Interviewer: The target is a bacterial tyrosine specific protein phosphatases domain-containing protein, with this sequence: MSVGPIRNSYWVVEGMLAAGEYPGALSPEEARIRLQQFLDAGIRVFLDLTEDGELLPYAGFLDEKAEHLGIDVEWRRLSIPDVSVPTVPQMRQILCAVRDAMAAGKPVYVHCWGGVGRTGTVVGCHLVETGLSGPASLHRLAELWQSVEKRRRKPHTPETREQKQFVLDWCPCLDDNG

The starting design is a 70-residue minibinder: QKISEDNPELFDRKVEEAAAVVLEMFRSGRGPDAFEELVRLYPRESFESADDKMELFQDVFSLARLRYRQ

Predicted starting complex, target first:
């Protein structure tokens, strides 16, 4: 299956939706290198599931590269508390943001800190939105996860029973026109 | 001896040690300083790779936050 823009990421929809770990780095030099990999892979929208202050900001490096390259790059925080599930309205907002970016032809990267718990919950719910059952969505997500190096230490995504159950219970209650 | 995910005994011990530091900082209202404190205590040279440092920091903050909420 498809490894994403960096080794701890994966394509949910090849060339349009990727998911994984925090795309920055703990040093500015490494952050610029890693973020360039995302831009080279076509990513133009970064949906950040982390809480404010949880990690080093990377949006400044995106602004820097966007200006240098003459491209538009969007960063947006749509936080979920770490090791937790969002509310239903929060998940709807996240899934709408993903859908809107893809519909506009803008490849999008969804991430948290580790790319396992919160990110896996979002991807699982996205897969339900594509028409899969909750169990089928978790199965498909597990297949995508097998290409990710981090699976060796973190064999399951999403991370917690509560996060898995959130996906199993997810109901696409509004229209399917995204 | 450098910290690496390929030496899980050492790696996991360092996660526990660092999580205890971060947890104490959370409990004393010094949470905003925790990231810089970890950078000071665990410089890049302590790790086999930059990826190992990233993984350790991820595990440390996740564990400390989980324990702080309990």
């Amino acid at each position: 299956m498809s490894v994403g823009p960096i080794r701890n990421s994966y394509w949910v929809v090849e060339g349009m939706l990727a998911a994984g770990e925090y795309p920055g780095a703990l040093s500015p030099e490494e952050a610029r290198i890693r973020l360039q990999q995302f831009l080279d892979a076509g990513i133009r929208v970064f949906l950040d599931l982390t809480e404010d202050g949880e990690l080093l900001p990377y949006a400044g490096f995106l602004d820097e590269k966007a200006e240098h390259l003459g491209i538009d790059v969007e960063w947006r925080r749509l936080s979920i508390p770490d090791v937790s599930v969002p509310t239903v309205p929060q998940m709807r907002q996240i899934l709408c943001a993903v859908r809107d970016a893809m519909a506009a032809g803008k490849p999008v990267y969804v991430h948290c800190w580790g790319g396992v718990g919160r990110t896996g919950t979002v991807v699982g719910c996205h897969l339900v939105e594509t028409g899969l059952s909750g169990p089928a969505s978790l199965h498909r997500l597990a297949e995508l996860w097998q290409s990710v190096e981090k699976r060796r230490r973190k064999p399951h995504t999403p991370e917690t029973r509560e996060q898995k159950q959130f996906v199993l219970d997810w109901c696409p209650c509004l229209d399917d026109n995204g | 001896q450098k910290i690496s995910e390929d030496n899980p005994e050492l790696f996991d011990r360092k996660v526990e040690e660092a999580a205890a530091v971060v947890l104490e900082m959370f409990r004393s209202g010094r949470g905003p300083d925790a990231f810089e404190e970890l950078v000071r205590l665990y410089p890049r040279e302590s790790f086999e790779s930059a990826d190992d440092k990233m993984e350790l920091f991820q595990d440390v903050f996740s564990l400390a936050r989980l324990r702080y909420r309990q």

Where do they meet?

Designer: Mostly on target loops, which offer a hydrophobic patch (Y22, L26, L56, W113) and acidic residues (E21, E54, D82). The target also presents a basic cluster (K150, R153, K154). The binder's third helix makes most of the contacts. Every structure and outcome here comes from a prediction model, not from measurement.

Interviewer: Each mutant is compared with the parent sequence, the best design so far. What does E5V/E55Q do?

Designer: The binder's loop residue E5 forms a salt bridge with target R153. E55, on helix 3, pairs with target K150 and hydrogen-bonds to N8, but lies near the acidic E21. The mutant is predicted to bind better and becomes the parent sequence. V5 still rests against target R153, while Q55 hydrogen-bonds to both E21 and R153. Relief of charge repulsion may explain it, though neither substitution is isolated.

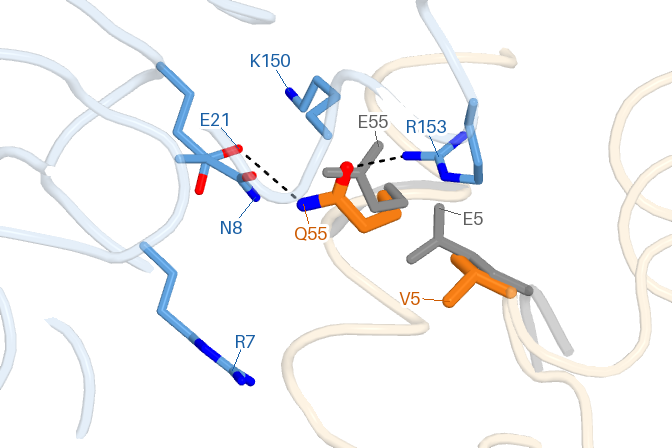
E55Q and E5V, with old side chains in gray, new ones in orange, and target R7, N8, E21, K150 and R153 in blue. Each close-up shows one of several predicted models, with close polar atoms joined by dashes; some don't hold up in repeat predictions, and the text doesn't count them.

Interviewer: What about Q55E/R65K?

Designer: Q55 makes those two hydrogen bonds, and R65, on helix 3, forms salt bridges with target E54 and D82. The pair is predicted to impair binding. E55 pairs with target K150 and R153 but faces E21 again, and K65 reaches only D82. Either the repulsion or the lost bridge could be responsible.

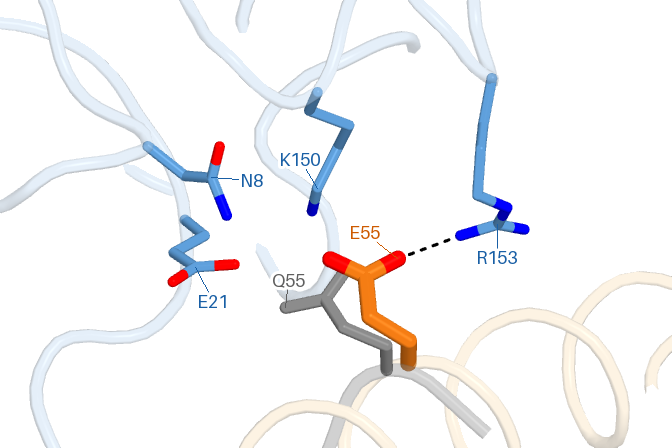
Q55E with target N8, E21, K150 and R153.

Interviewer: And R65Y alone?

Designer: Replacing the arginine that spans target E54 and D82 is computed to be strongly unfavorable. Tyrosine lies against D82 with neither salt bridge, which suggests that this acidic corner prefers a positive charge.

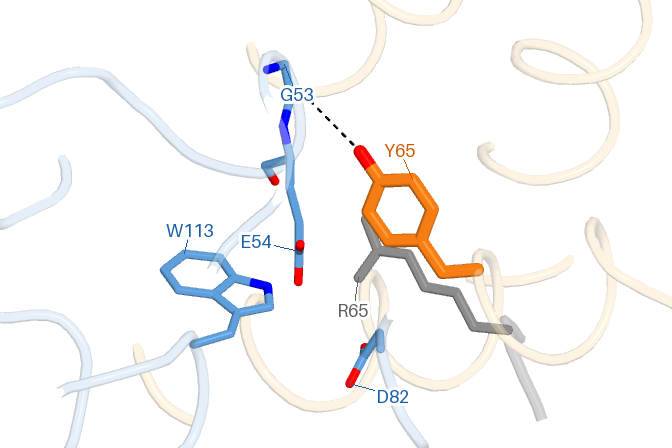
R65Y with target G53, E54, D82 and W113.

Interviewer: How does M54W/D59W fare?

Designer: Both sit on helix 3, where M54 contacts target Y22 and D59 pairs with target R153 and K154. The mutant is predicted to bind far worse. It has no reliable placement on the target, so excess bulk and lost charge pairing are only possible explanations.

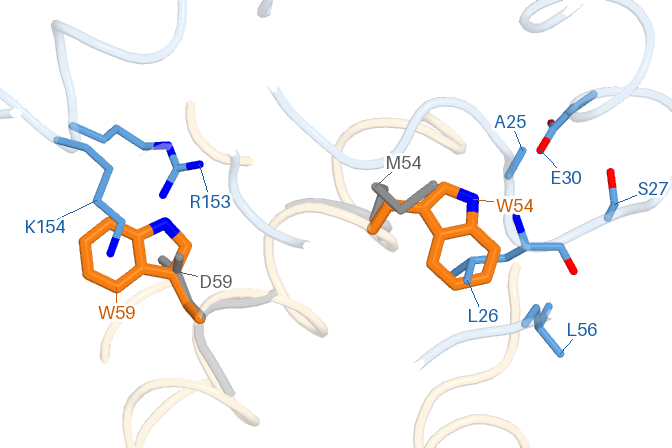
M54W/D59W laid onto the parent's pose, with target residues including L26, E30, R153 and K154.

Interviewer: What happens with D59Y/F61L?

Designer: D59 holds its two salt bridges, while F61, on the same helix, only grazes target D82 and W113. Together the substitutions are predicted to be very harmful, and the binder's position becomes uncertain. Losing the aspartate is again a suspect, but F61L may contribute.

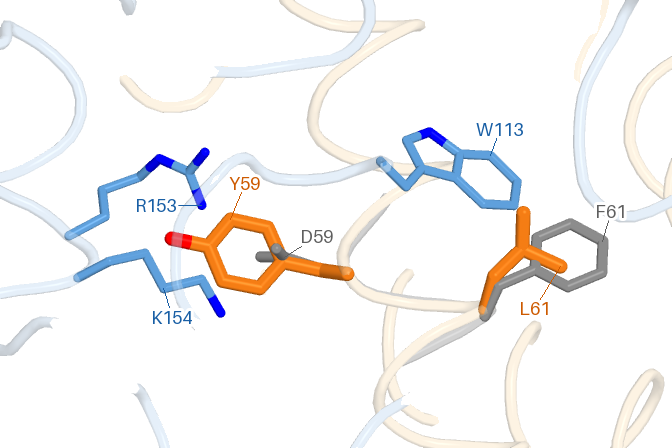
D59Y/F61L laid onto the parent's pose, with target W113, R153 and K154.

Interviewer: And F35S/A50L?

Designer: F35, on helix 2, nestles against target L26 and L56, and A50, on helix 3, brushes target E30. This combination is computed to be unfavorable. L50 reaches target E30 and R34, but S35 makes no lasting contact, and binder Q55 loses its hydrogen bonds to E21 and R153. The added packing probably cannot repay those losses.

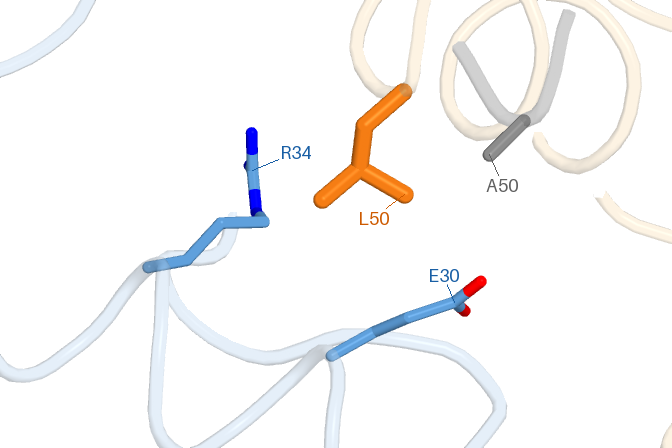
A50L with target E30 and R34.

Interviewer: What does F61A/R65E do?

Designer: F61 lightly touches target D82 and W113, and R65 bridges target E54 and D82. The mutant is predicted to bind much worse, with no dependable arrangement of the complex. A glutamate would plausibly be repelled by those two acids, although the missing ring could also matter.

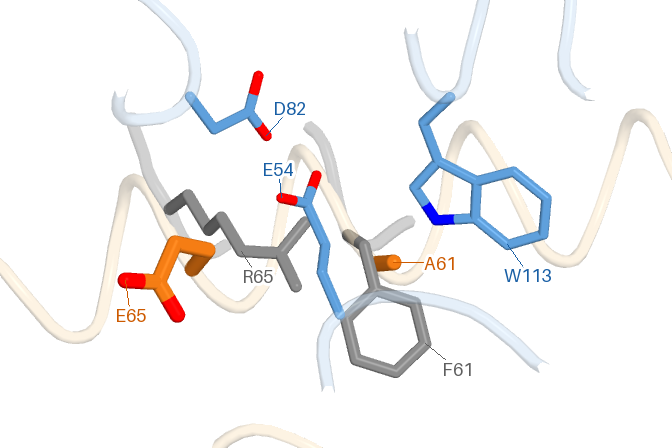
R65E and F61A with target E54, D82 and W113.

Interviewer: How about M54T/R65H?

Designer: These replace the methionine on target Y22 and the same bridging arginine. They are predicted to be harmful. T54 only skims target L26. H65 touches target E54 and hydrogen-bonds to D82, but forms no salt bridge. Threonine may be too short, and a mostly neutral histidine a poor substitute for arginine.

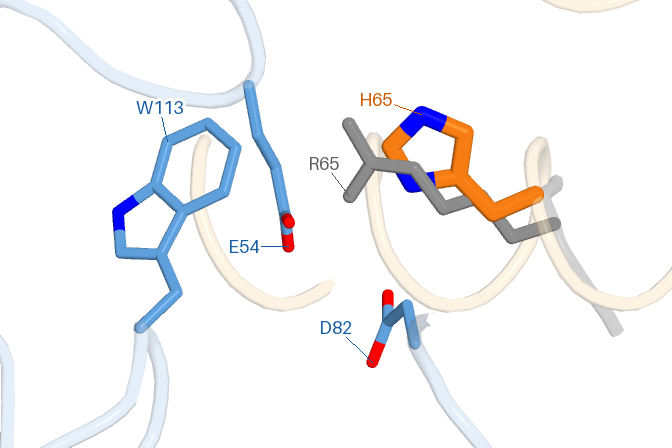
R65H with target E54, D82 and W113.

Interviewer: And M54Y by itself?

Designer: Exchanging the methionine that meets target Y22 for tyrosine is predicted to impair binding severely. The binder cannot be placed with confidence, so I can only infer that a rigid aromatic ring fits this spot poorly.

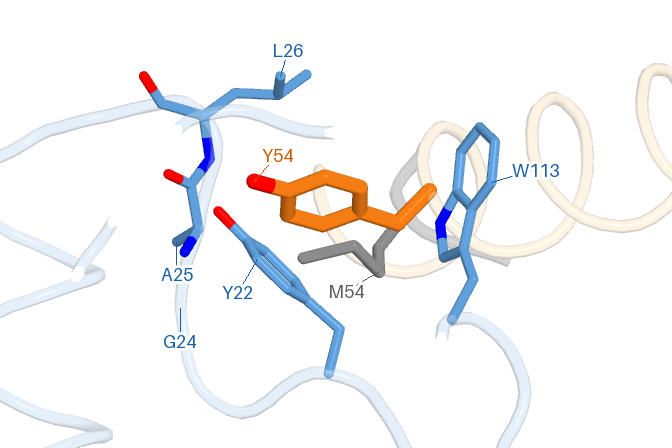
M54Y with target Y22, G24, A25, L26 and W113.

Interviewer: What about K53N/M54L?

Designer: K53, on helix 3, leans on target L26, and M54 on target Y22. The pair is predicted to improve binding, and both substitutions enter the parent sequence. N53 keeps the L26 contact, while L54 touches target Y22, L26 and W113. Elsewhere, binder D6 pairs with target R152, and binder F11 meets R153. Compact, branched leucine seems to suit the hydrophobic patch, though K53N may share the credit.

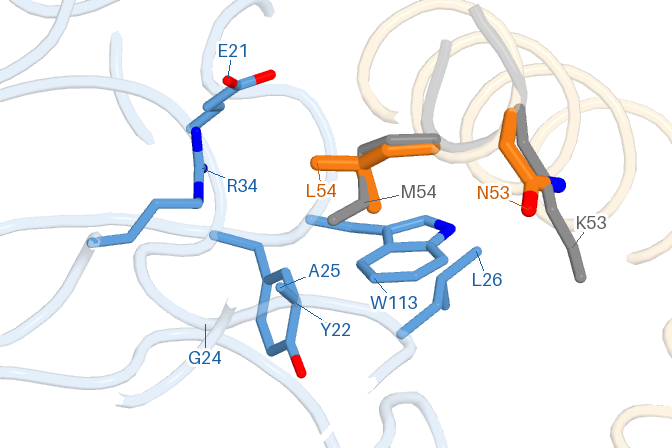
M54L and K53N with target residues including Y22, L26 and W113.

Interviewer: What does L66Y do?

Designer: L66, on helix 3, sits against target V83. The substitution is predicted to be harmless, with no clear gain, so leucine stays. Tyrosine makes the same contact, and its larger ring apparently adds little.

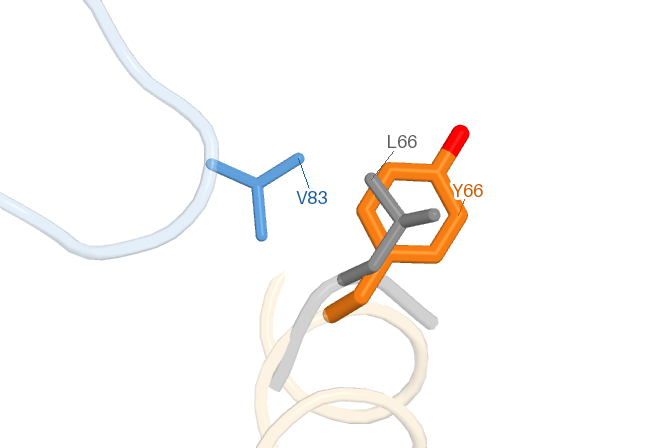
L66Y with target V83.

Interviewer: And N53Y/Q55E?

Designer: N53 touches target L26, and Q55 now hydrogen-bonds to target E21, K150 and R153. This mutant is predicted to bind worse. Y53 stays on L26, but E55 has only a salt bridge to R153. Despite new salt bridges elsewhere, the amide may be missed: it both donates and accepts hydrogen bonds, which suits neighbors of mixed charge.

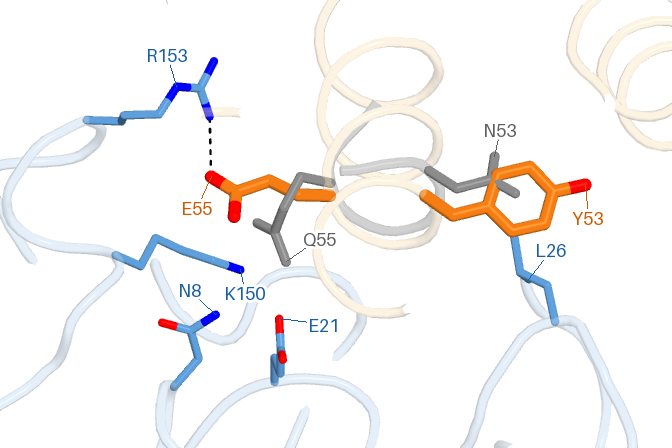
Q55E and N53Y with target N8, E21, L26, K150 and R153.

Interviewer: How does V5M/D59Y fare?

Designer: V5 rests on target R153, and D59 pairs with both R153 and K154. The change is computed to be highly unfavorable. M5 hardly reaches R153, and Y59 lies against both basic residues without balancing their charge. Every mutant lacking D59 fares much worse in the predictions, which points to its charge, although each carries a second substitution.

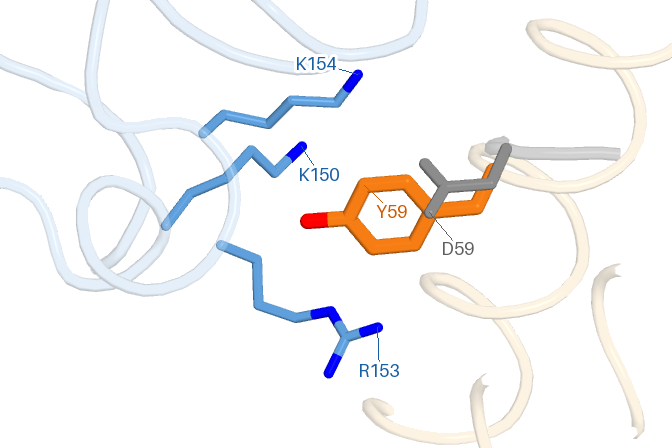
D59Y with target K150, R153 and K154.

Interviewer: What happens with F11R/D51N?

Designer: F11, on helix 1, lies against target R153, while D51, on helix 3, sits near the like-charged target E21. The pair is predicted to impair binding greatly. N51 removes that repulsion and just brushes target N8, but R11 puts a positive charge beside R153. Trading packing for repulsion there is a plausible cause.

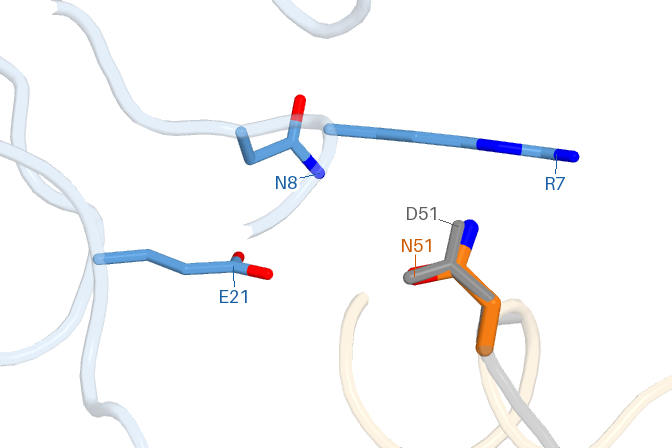
D51N with target R7, N8 and E21.

Interviewer: And D51E?

Designer: This lengthens the acid near target E21. It is predicted to be very harmful. The glutamate remains near E21 and gains a salt bridge to target R34, while binder L54 loses target W113 and binder Q55 loses its bond to E21. The helix may shift, but the contacts do not clearly explain so large a drop.

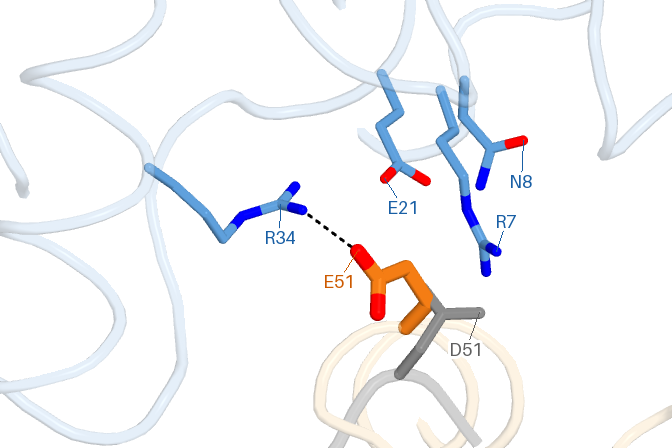
D51E with target R7, N8, E21 and R34.

Interviewer: What about V39F?

Designer: V39, on helix 2, has no consistent contact with the target. The substitution is predicted to be helpful and joins the parent sequence. F39 reaches target L26 and L56, while binder F35 leaves L26 and gains target L55. The larger side chain probably covers hydrophobic surface that valine cannot reach.

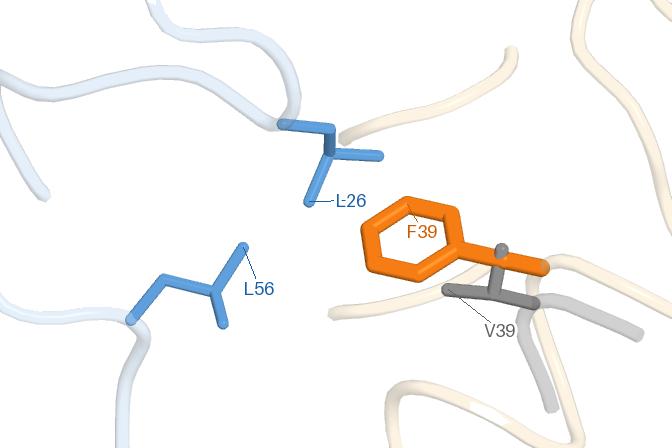
V39F with target L26 and L56.

Interviewer: What does F35Y/Q58R do?

Designer: F35 contacts target L55, L56 and W113. Q58, on helix 3, hydrogen-bonds to target E21, K150 and the W113 backbone. The mutant is predicted to bind far worse and has no trustworthy placement. Arginine might disrupt that network beside K150, and tyrosine's hydroxyl might sit poorly among nonpolar neighbors.

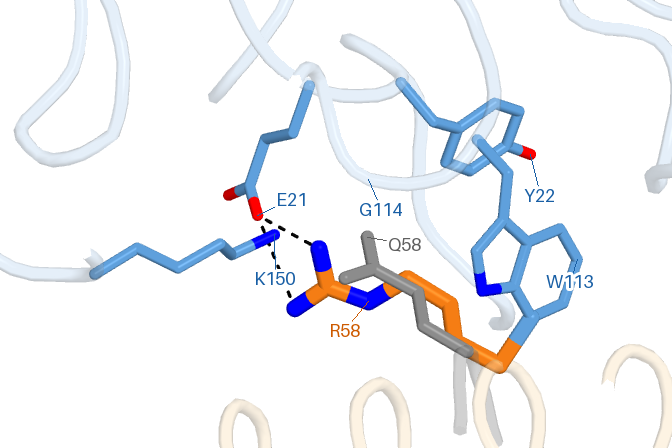
Q58R with target E21, Y22, W113, G114 and K150.

Interviewer: And F35Y/F39V?

Designer: Between them, these phenylalanines cover target L26, L55, L56 and W113. Replacing both is computed to be strongly unfavorable. Y35 keeps only L56, V39 loses steady contact, and binder F61 comes off W113. The loss exceeds the gain from V39F, suggesting that F35Y has its own cost.

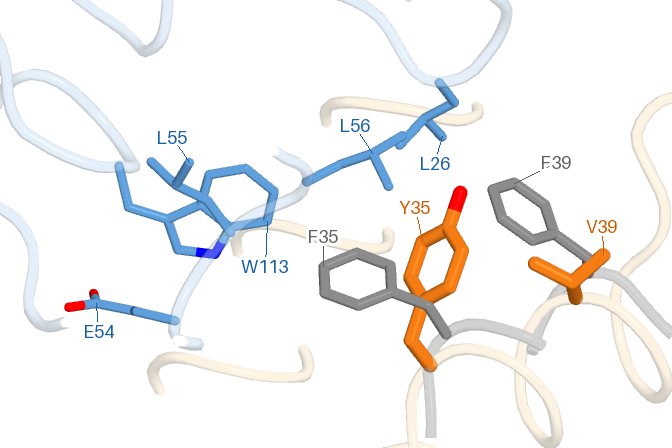
F35Y and F39V with target L26, E54, L55, L56 and W113.

Interviewer: Which design comes out best overall?

Designer: The one carrying E5V/V39F/K53N/M54L/E55Q, which is predicted to bind far better than the start, with a confidently modelled interface. Its sequence is: QKISVDNPELFDRKVEEAAAVVLEMFRSGRGPDAFEELFRLYPRESFESADDNLQLFQDVFSLARLRYRQ

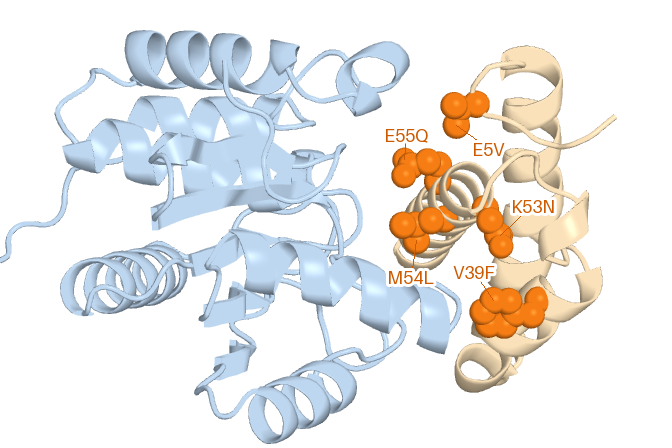
The whole final complex, with the target pale blue, the binder pale orange, and side chains that differ from the start as orange spheres.

Interviewer: So what does this target want from a binder?

Designer: On the hydrophobic patch around target L26, L56 and W113, the predictions favor phenylalanines at binder positions 35 and 39 and a medium-sized aliphatic residue, leucine, at 54. Where target E21 and K150 mix opposite charges, they favor neutral glutamines at 55 and 58. Aspartate at 59 pairs with target R153 and K154, with nonpolar residues at 5 and 11 resting on R153. Arginine is preferred at 65, facing the acidic loops, although in the final model it holds target E54 through packing and a backbone hydrogen bond rather than a salt bridge.

Position 66 tolerates leucine or tyrosine. The predictions argue against aromatic bulk at 54, tyrosine at 65 and glutamate at 51. With less certainty, because the evidence comes from paired substitutions, they also disfavor an acid at 55 or 65, arginine at 11 or 58, a hydroxyl at 35, and losing the negative charge at 59.